Researcher: The target is a GCN5 N-acetyltransferase from Micromonosporaceae: MIHVRPATAADVPVIVDLLEDIERYYGNNAVLPDRASREQQAIALLFRPSPAAHVLLAVTDGHTAGLASYSLLWPAEGVTASLYLKELYIRDGYRRHGIGTRLLKHICAIAADNGYSRVEWTTDKNNPTADTFYAQLGAATNPDKTLYRVDGNTLTRLAQH

The starting binder is a nanobody, numbered sequentially along its chain: QVKLQQSGGGLVQPGGSLRLSCAASESFNMDTIMGWYRQAPGNQRELVATIISTGSANYADSVKGRFTISRDNAKNTVYLQMNNLEPGDTAVYYCNLENLVSLYGFKNYWGQGTQVTVSS

Predicted structure:
């Protein structure tokens, strides 16, 4: 039986495990802070009074099989919010149970129940499988927007007064 | 590990029909997109048709109205019914299964390929 539930602070070790799996899946080679520091960052960001994001876990047979992470973006249509789905990941060995779609449907139910006007996420432009899959689910693209990023030394420089 | 076993194909006259089959070693699920691709000599592999768990299907323009993708969940099998075949349909046809891994990625599996030849 697959069960989707919000994460709690007790889940931080498995959340960090999943984030490591995600980094390996994307092939990232960045040096990470030590495990204890990463767990403390997760607690500080996810389980404070105004959390940076909300994490859902998919659990099957007592094992955590996947996660979704989302945040609210304001404003959206009608002065509502947009639910931004930042990450969705299914653990190796659990990819035969439809867990990703179960997580996505749960996210959409949260948005509908709270009157949010939409759920949004991104994928890579050079990903025709994702384009086809999401289009067949009924998702639409917004080709009129460019995503900008400031990071590293540029962020430090621009943050100076 | 998903394995895909294709069957069907062969030689057919223009205007004829063929049905391709592809059996998966694991059950289809809501995270699965299955499809058929084809590759003629000297060409890139191109999408022919896809189907997801709801039965929603999508087709390349070149085959709309002539080809039908379908599935049998009890047999974990996807089919491509090809009607009114033309010489331009001559290609190796590949079954494809992809499972959702993340917002950005799918795990990809290919069948072994089967030749379809439409001879004059």
């Amino acid at each position: 039986m697959i069960h989707v539930r919000p994460a709690t602070a007790a889940d931080v070790p498995v959340i960090v495990d999943l984030l490591e799996d995600i980094e390996r899946y994307y092939g990232n080679n960045a040096v990470l802070p030590d495990r204890a520091s990463r767990e403390q960052q997760a607690i500080a960001l996810l389980f404070r009074p105004s959390p940076a994001a909300h994490v859902l876990l998919a659990v099957t047979d007592g094992h955590t099989a996947g996660l979704a992470s989302y945040s609210l973006l304001w404003p959206a249509e009608g002065v509502t919010a947009s639910l931004y789905l930042k990450e969705l990941y299914i653990r190796d060995g659990y990819r035969r149970h439809g867990i990703g779609t179960r997580l996505l449907k749960h996210i959409c139910a949260i948005a509908a129940d709270n009157g949010y006007s939409r759920v949004e996420w991104t994928t890579d432009k050079n990903n025709p499988t994702a384009d086809t899959f999401y289009a067949q689910l009924g998702a639409a693209t917004n080709p009129d927007k460019t995503l900008y990023r400031v990071d590293g030394n540029t962020l430090t420089r621009l943050a100076q007064h | 590990q998903v394995k895909l076993q294709q069957s069907g194909g062969g030689l057919v006259q223009p205007g004829g029909s063929l049905r391709l089959s592809c059996a998966a070693s694991e059950s289809f699920n809501m995270d699965t997109i299955m499809g058929w691709y084809r590759q003629a000599p000297g060409n890139q592999r191109e999408l022919v048709a896809t189907i997801i768990s709801t039965g929603s299907a999508n087709y390349a323009d070149s085959v709309k109205g002539r080809f039908t993708i379908s599935r049998d969940n009890a047999k974990n099998t996807v089919y491509l019914q090809m009607n009114n075949l033309e010489p331009g349909d001559t290609a190796v046809y590949y079954c494809n299964l992809e499972n959702l891994v993340s917002l950005y990625g799918f795990k990809n599996y290919w069948g072994q390929g089967t030749q379809v030849t439409v001879s004059s």

Where does it sit?

Modeller: CDR3 reaches the target's L85–I90 strand, between Y25/Y26 and W121–T123. CDR1 meets the target's R96–R102, where a loop becomes a helix, and CDR2 rests on the helix bearing T132 and Q136. Nothing here is measured in a lab; structures and outcomes alike are computed.

Researcher: What is your verdict on T32N/A57T/S102T/Y104R?

Modeller: Favourable; predicted binding goes up, making this candidate the current lead. R104 trades tyrosine's contacts with target T122 for a salt bridge to target D124 and a hydrogen bond to Y26. T102 keeps serine's bond to target Y26 and adds packing against Y25 and Y26. Binder positions 32 and 57 remain peripheral. The CDR3 changes plausibly explain the gain, but neither is isolated.

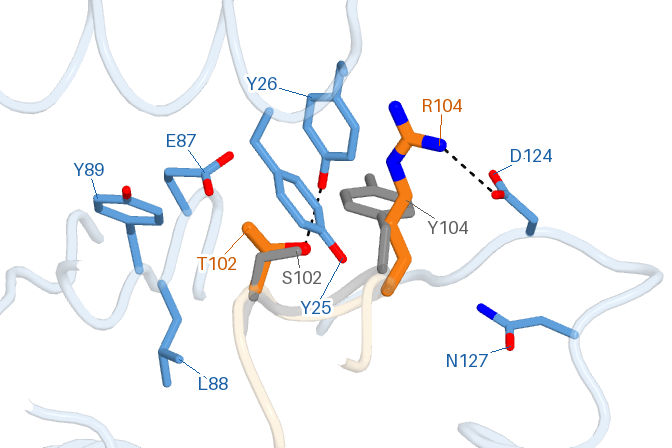
Y104R and S102T near target Y25, Y26 and D124, with old side chains gray, new ones orange and target residues blue. Each close-up shows one of several predicted models, with close polar atoms joined by dashes; the text goes by what most predictions agree on, which may be fewer bonds.

Researcher: Does the lead bind better with D31E/I51L/L100F?

Modeller: No, it is predicted to bind worse. Binder D31 hydrogen-bonds to the backbone of target I99, G100 and T101, and to T101's side chain; the longer glutamate loses all of this despite having the same charge. F100 loses leucine's contact with target I90, while position 51 stays marginal.

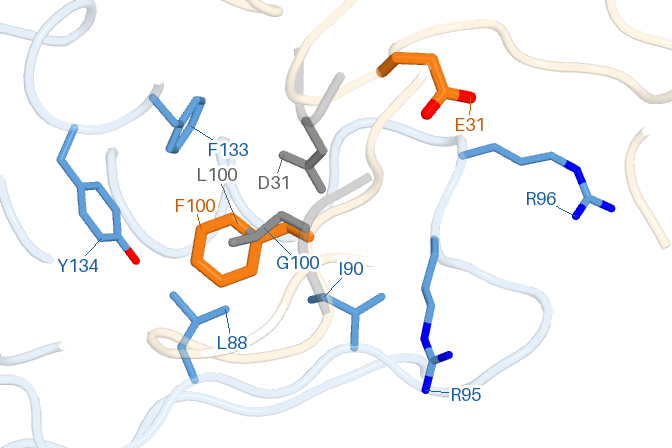
D31E and L100F with target L88, I90, R95 and G100.

Researcher: Would D31I help or hurt?

Modeller: Hurt, and badly, in the prediction. Isoleucine makes no lasting target contact. Aspartate probably caps the target helix beginning at I99, accepting hydrogen bonds from exposed backbone NH groups, which a hydrocarbon cannot do.

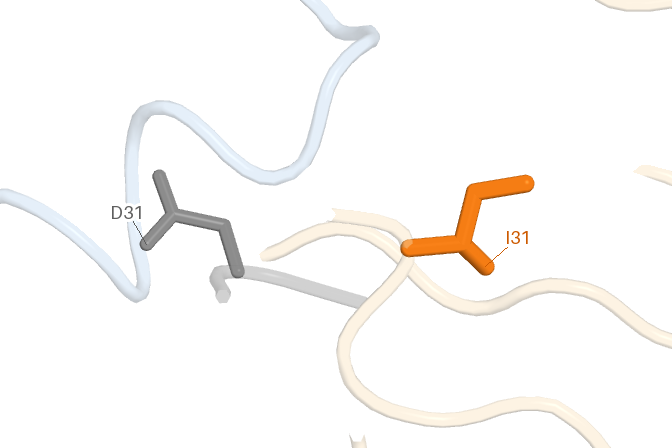
D31I, with the old binder laid onto the new pose and no target residue close enough to draw.

Researcher: Evaluate the effect of I33L on affinity.

Modeller: Predicted affinity increases, and the lead takes on L33. Isoleucine touches target F133, whereas leucine also reaches T132. Binder S56 and N58 gain contacts with target Q136, though E98 loses its bond to T129. Branching further from the backbone may fit this helix face better.

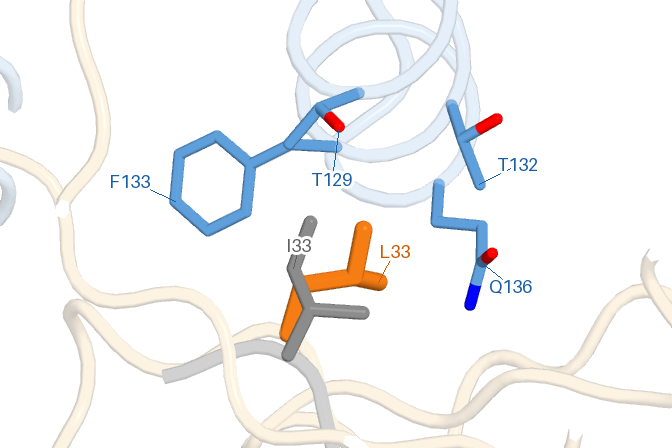
I33L beside target T132 and F133.

Researcher: How do you judge E26Q/E98Y/N99D/L103V?

Modeller: Very unfavourable; predicted binding falls steeply. Binder Q26 loses the salt bridge to target R96. D99 forms one instead, but drops the bond to target R95's backbone. V103 gains backbone bonds to the target strand while losing packing on L88, and Y98 still touches target T129. The blame cannot be assigned to one change.

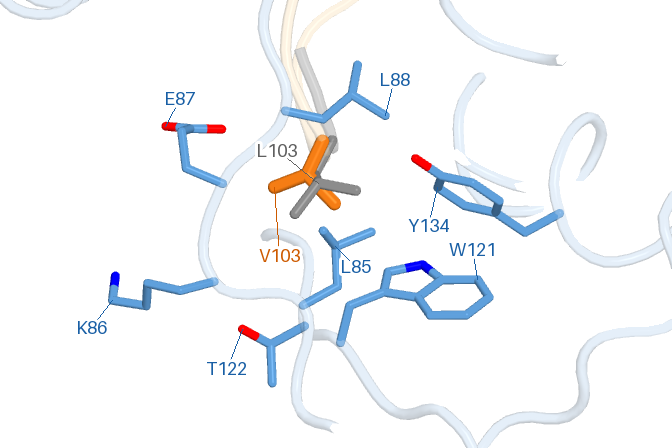
L103V among target L85, E87, L88 and W121.

Researcher: Is binding better with T54L/N99Q/F106Y?

Modeller: No, the prediction is far worse. L54 makes no steady contact, Q99 keeps the bond to target R95, and Y106 retains phenylalanine's contacts. Elsewhere, binder E26's salt bridge and some contacts with target Q136 disappear, but the local contacts hardly explain such a drop.

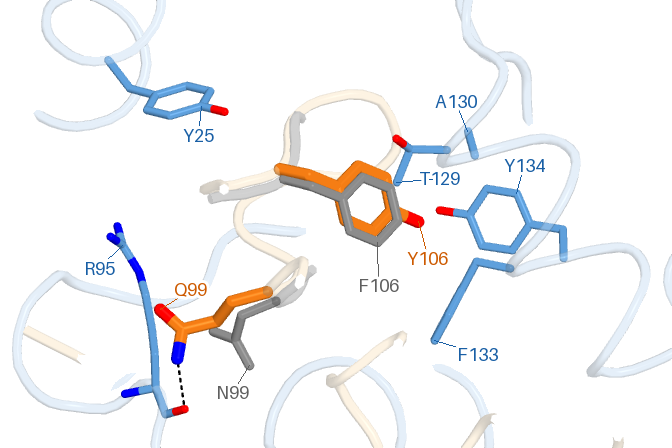
F106Y and N99Q with target Y25, R95, T129 and F133.

Researcher: Does G105F help or hurt?

Modeller: It is predicted to hurt. Phenylalanine rests against target Y25, which glycine only grazes, but binder T102 loses its packing on Y25, and R104 its packing on target T123 and D124. The loop may need glycine's small size or flexibility.

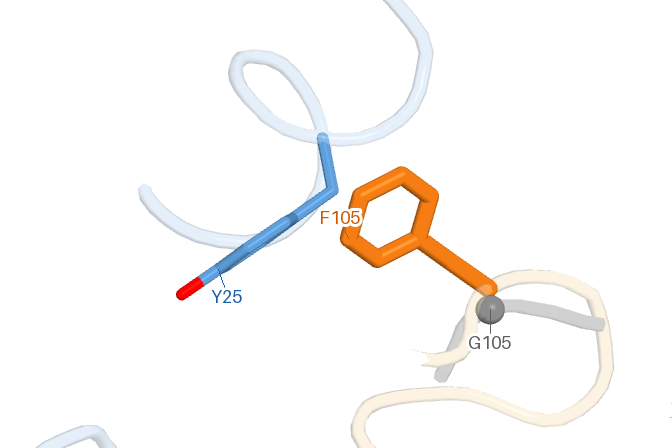
G105F beside target Y25.

Researcher: What does D31Q/N58K/F106Y do to affinity?

Modeller: Predicted affinity decreases sharply. Q31 touches target T101 but loses aspartate's hydrogen bonds. K58 largely withdraws from target Q136, and Y106 lacks the backbone bond to target Y25.

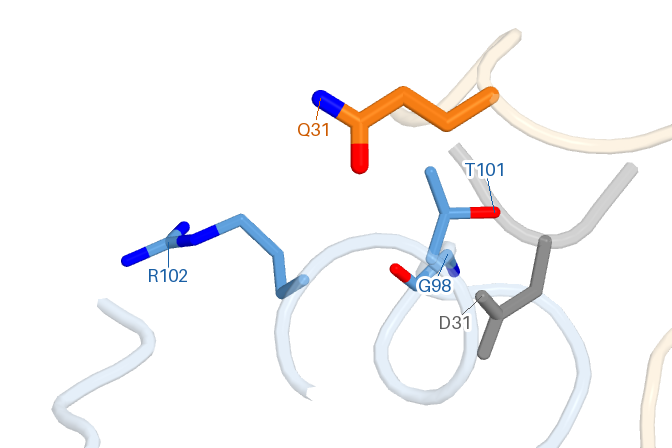
D31Q near target G98, T101 and R102, with the old binder laid onto the new pose.

Researcher: And your verdict on D31Q alone?

Modeller: Unfavourable; predicted binding goes down. Glutamine holds no steady contact, and neighbouring binder M30 lets go of target T101. Polarity alone seems insufficient here. The smaller drop suggests that N58K, F106Y or both add to the previous candidate's loss.

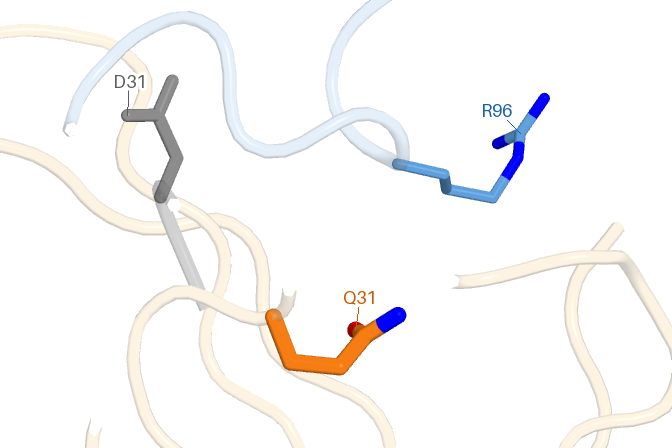
D31Q near target R96, with the old binder laid onto the new pose.

Researcher: Does L33V/I52L/L103V give better binding?

Modeller: No, worse, by prediction. V33 exchanges target T132 for T129, and L52 gains T132 but loses F133 and L137. Binder T50 and S56 each lose a bond to target Q136. V103 keeps leucine's packing partners, so a poorer fit along the helix is the likelier cause.

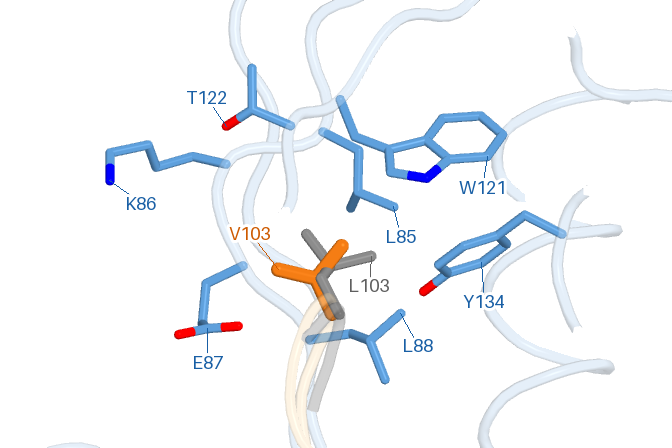
L103V with target L85, E87, L88 and W121.

Researcher: Would L103I help or hurt?

Modeller: Neither, really, in the prediction, so L103 stays. Isoleucine packs against the same target residues, L85, E87, L88 and W121, and its extra backbone bonds bring no evident benefit. This pocket appears to accept either shape.

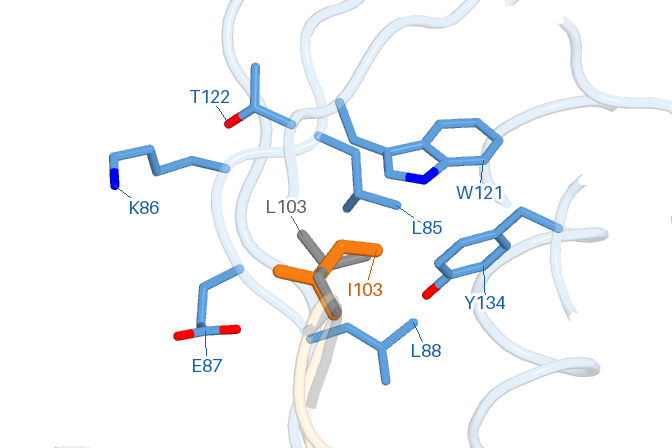
L103I among target L85, E87, L88 and W121.

Researcher: Evaluate N29S/M30W/V101T/R104D.

Modeller: Predicted affinity decreases greatly. D104 replaces the salt bridge to target D124 with a likely repulsion between acids. S29 loses target R96 and G98, W30 loses target T101, and the binder's new T101 loses target Y89. Any of these could contribute.

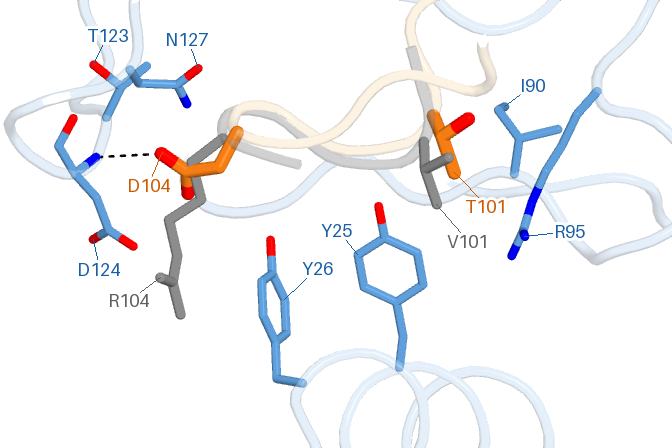
R104D and V101T with target Y25, I90, R95 and D124.

Researcher: What verdict would you give E98A/N99R/N108P?

Modeller: Favourable; predicted binding goes up, and this becomes the current lead. R99 keeps the bond to target R95's backbone and adds packing against that residue. A98 mostly gives up target T129, and position 108 has no steady contact before or after. Proline might stiffen the loop's base, but the three contributions cannot be separated.

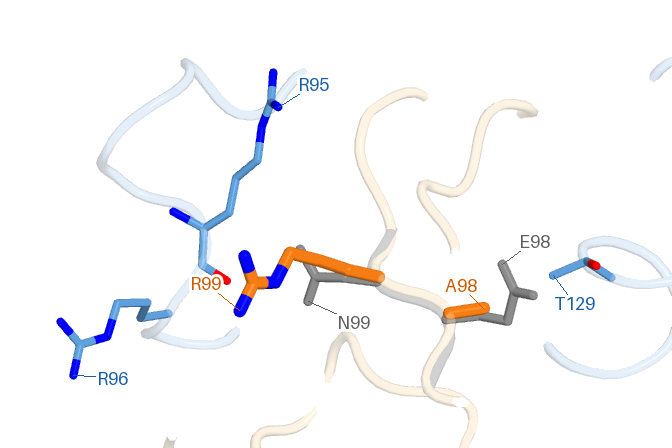
N99R and E98A near target R95, R96 and T129.

Researcher: Does it bind better with D31G/T50Y/L100A?

Modeller: No, far worse, according to the prediction. G31 has no side chain to cap the helix, and A100 loses leucine's packing against target L88, I90 and G100. Y50 bonds to target T129 instead of Q136. All three contact regions are disturbed together.

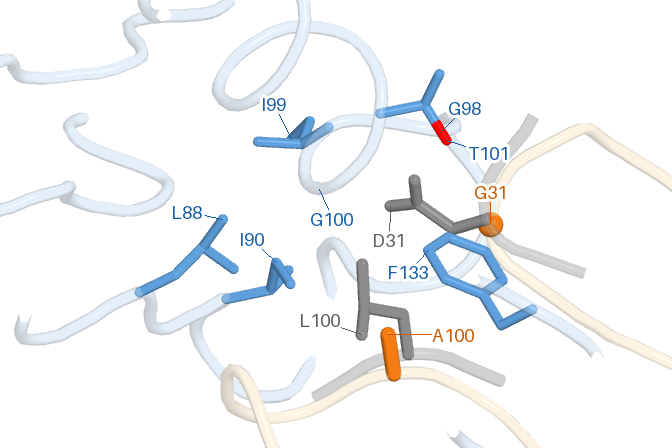
D31G and L100A with target L88, I90, I99, G100 and T101.

Researcher: Would I52P help or hurt?

Modeller: Hurt, as modelled. Isoleucine covers target F133, Q136 and L137, while proline reaches only Q136. Binder T50 also loses its contacts with that helix, suggesting that proline's short, rigid ring unsettles CDR2.

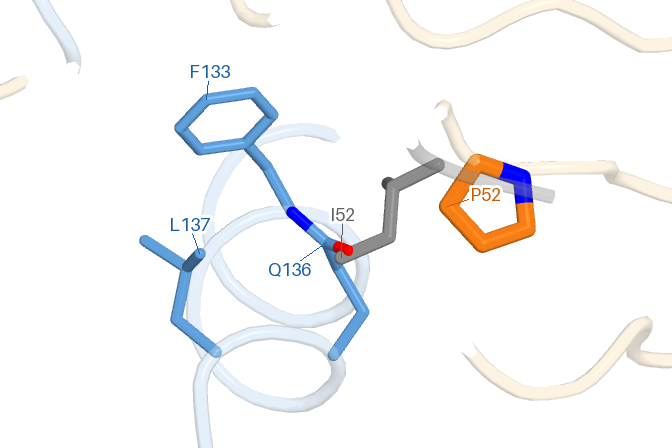
I52P beside target F133, Q136 and L137.

Researcher: How does S53L affect affinity?

Modeller: There is no discernible predicted effect, and S53 stays. Neither side chain makes steady contact with the target, so the added hydrophobic surface probably has nothing to cover.

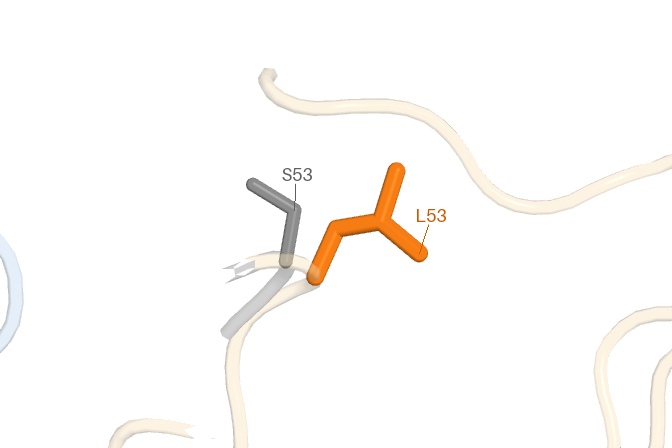
S53L, with no target residue close enough to draw.

Researcher: What is your verdict on N58R?

Modeller: Neutral; predicted binding is flat, and N58 stays. Arginine lies against target Q136 just as asparagine does, and its charge gains no salt bridge.

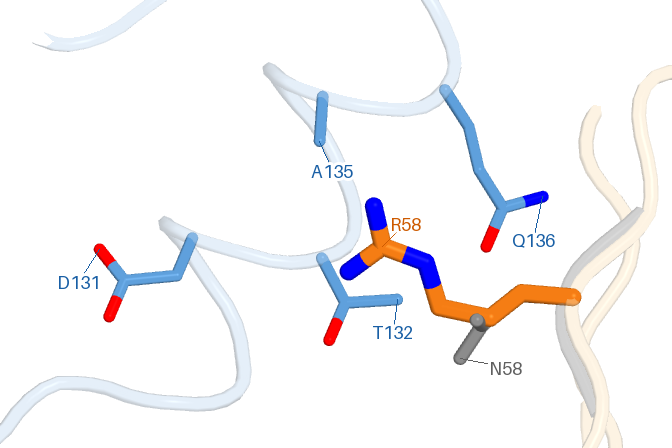
N58R near target D131, T132 and Q136.

Researcher: Which design is best overall?

Modeller: The lead carrying T32N/I33L/A57T/E98A/N99R/S102T/Y104R/N108P has a confidently modelled interface and is predicted to bind far better than the start: QVKLQQSGGGLVQPGGSLRLSCAASESFNMDNLMGWYRQAPGNQRELVATIISTGSTNYADSVKGRFTISRDNAKNTVYLQMNNLEPGDTAVYYCNLARLVTLRGFKPYWGQGTQVTVSS

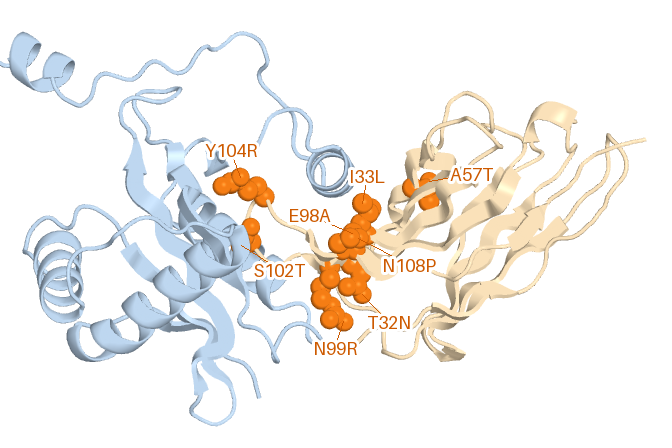
The final complex, with the target pale blue, the binder pale orange and changed side chains as orange spheres.

Researcher: What does this target want from a binder?

Modeller: The predictions most clearly favour aspartate at binder position 31, apparently capping the target's I99–T101 helix turn; every candidate replacing it fares worse. Against the target's T132–L137 helix face, they favour leucine at binder 33 and isoleucine at 52, with T50 and S56 hydrogen-bonding to target Q136.

In CDR3, they favour aliphatic side chains at 100, 101 and 103 along the target strand, with leucine or isoleucine at 103, and glycine at 105. With less certainty, because these are only changed in groups, they favour binder R104 opposite target D124, T102 against Y25 and Y26, R99 against R95, E26 opposite R96, and F106 against F133.

They argue against proline at binder 52, bulk at 105 and probably an acid at 104, and show no gain from leucine at 53 or arginine at 58.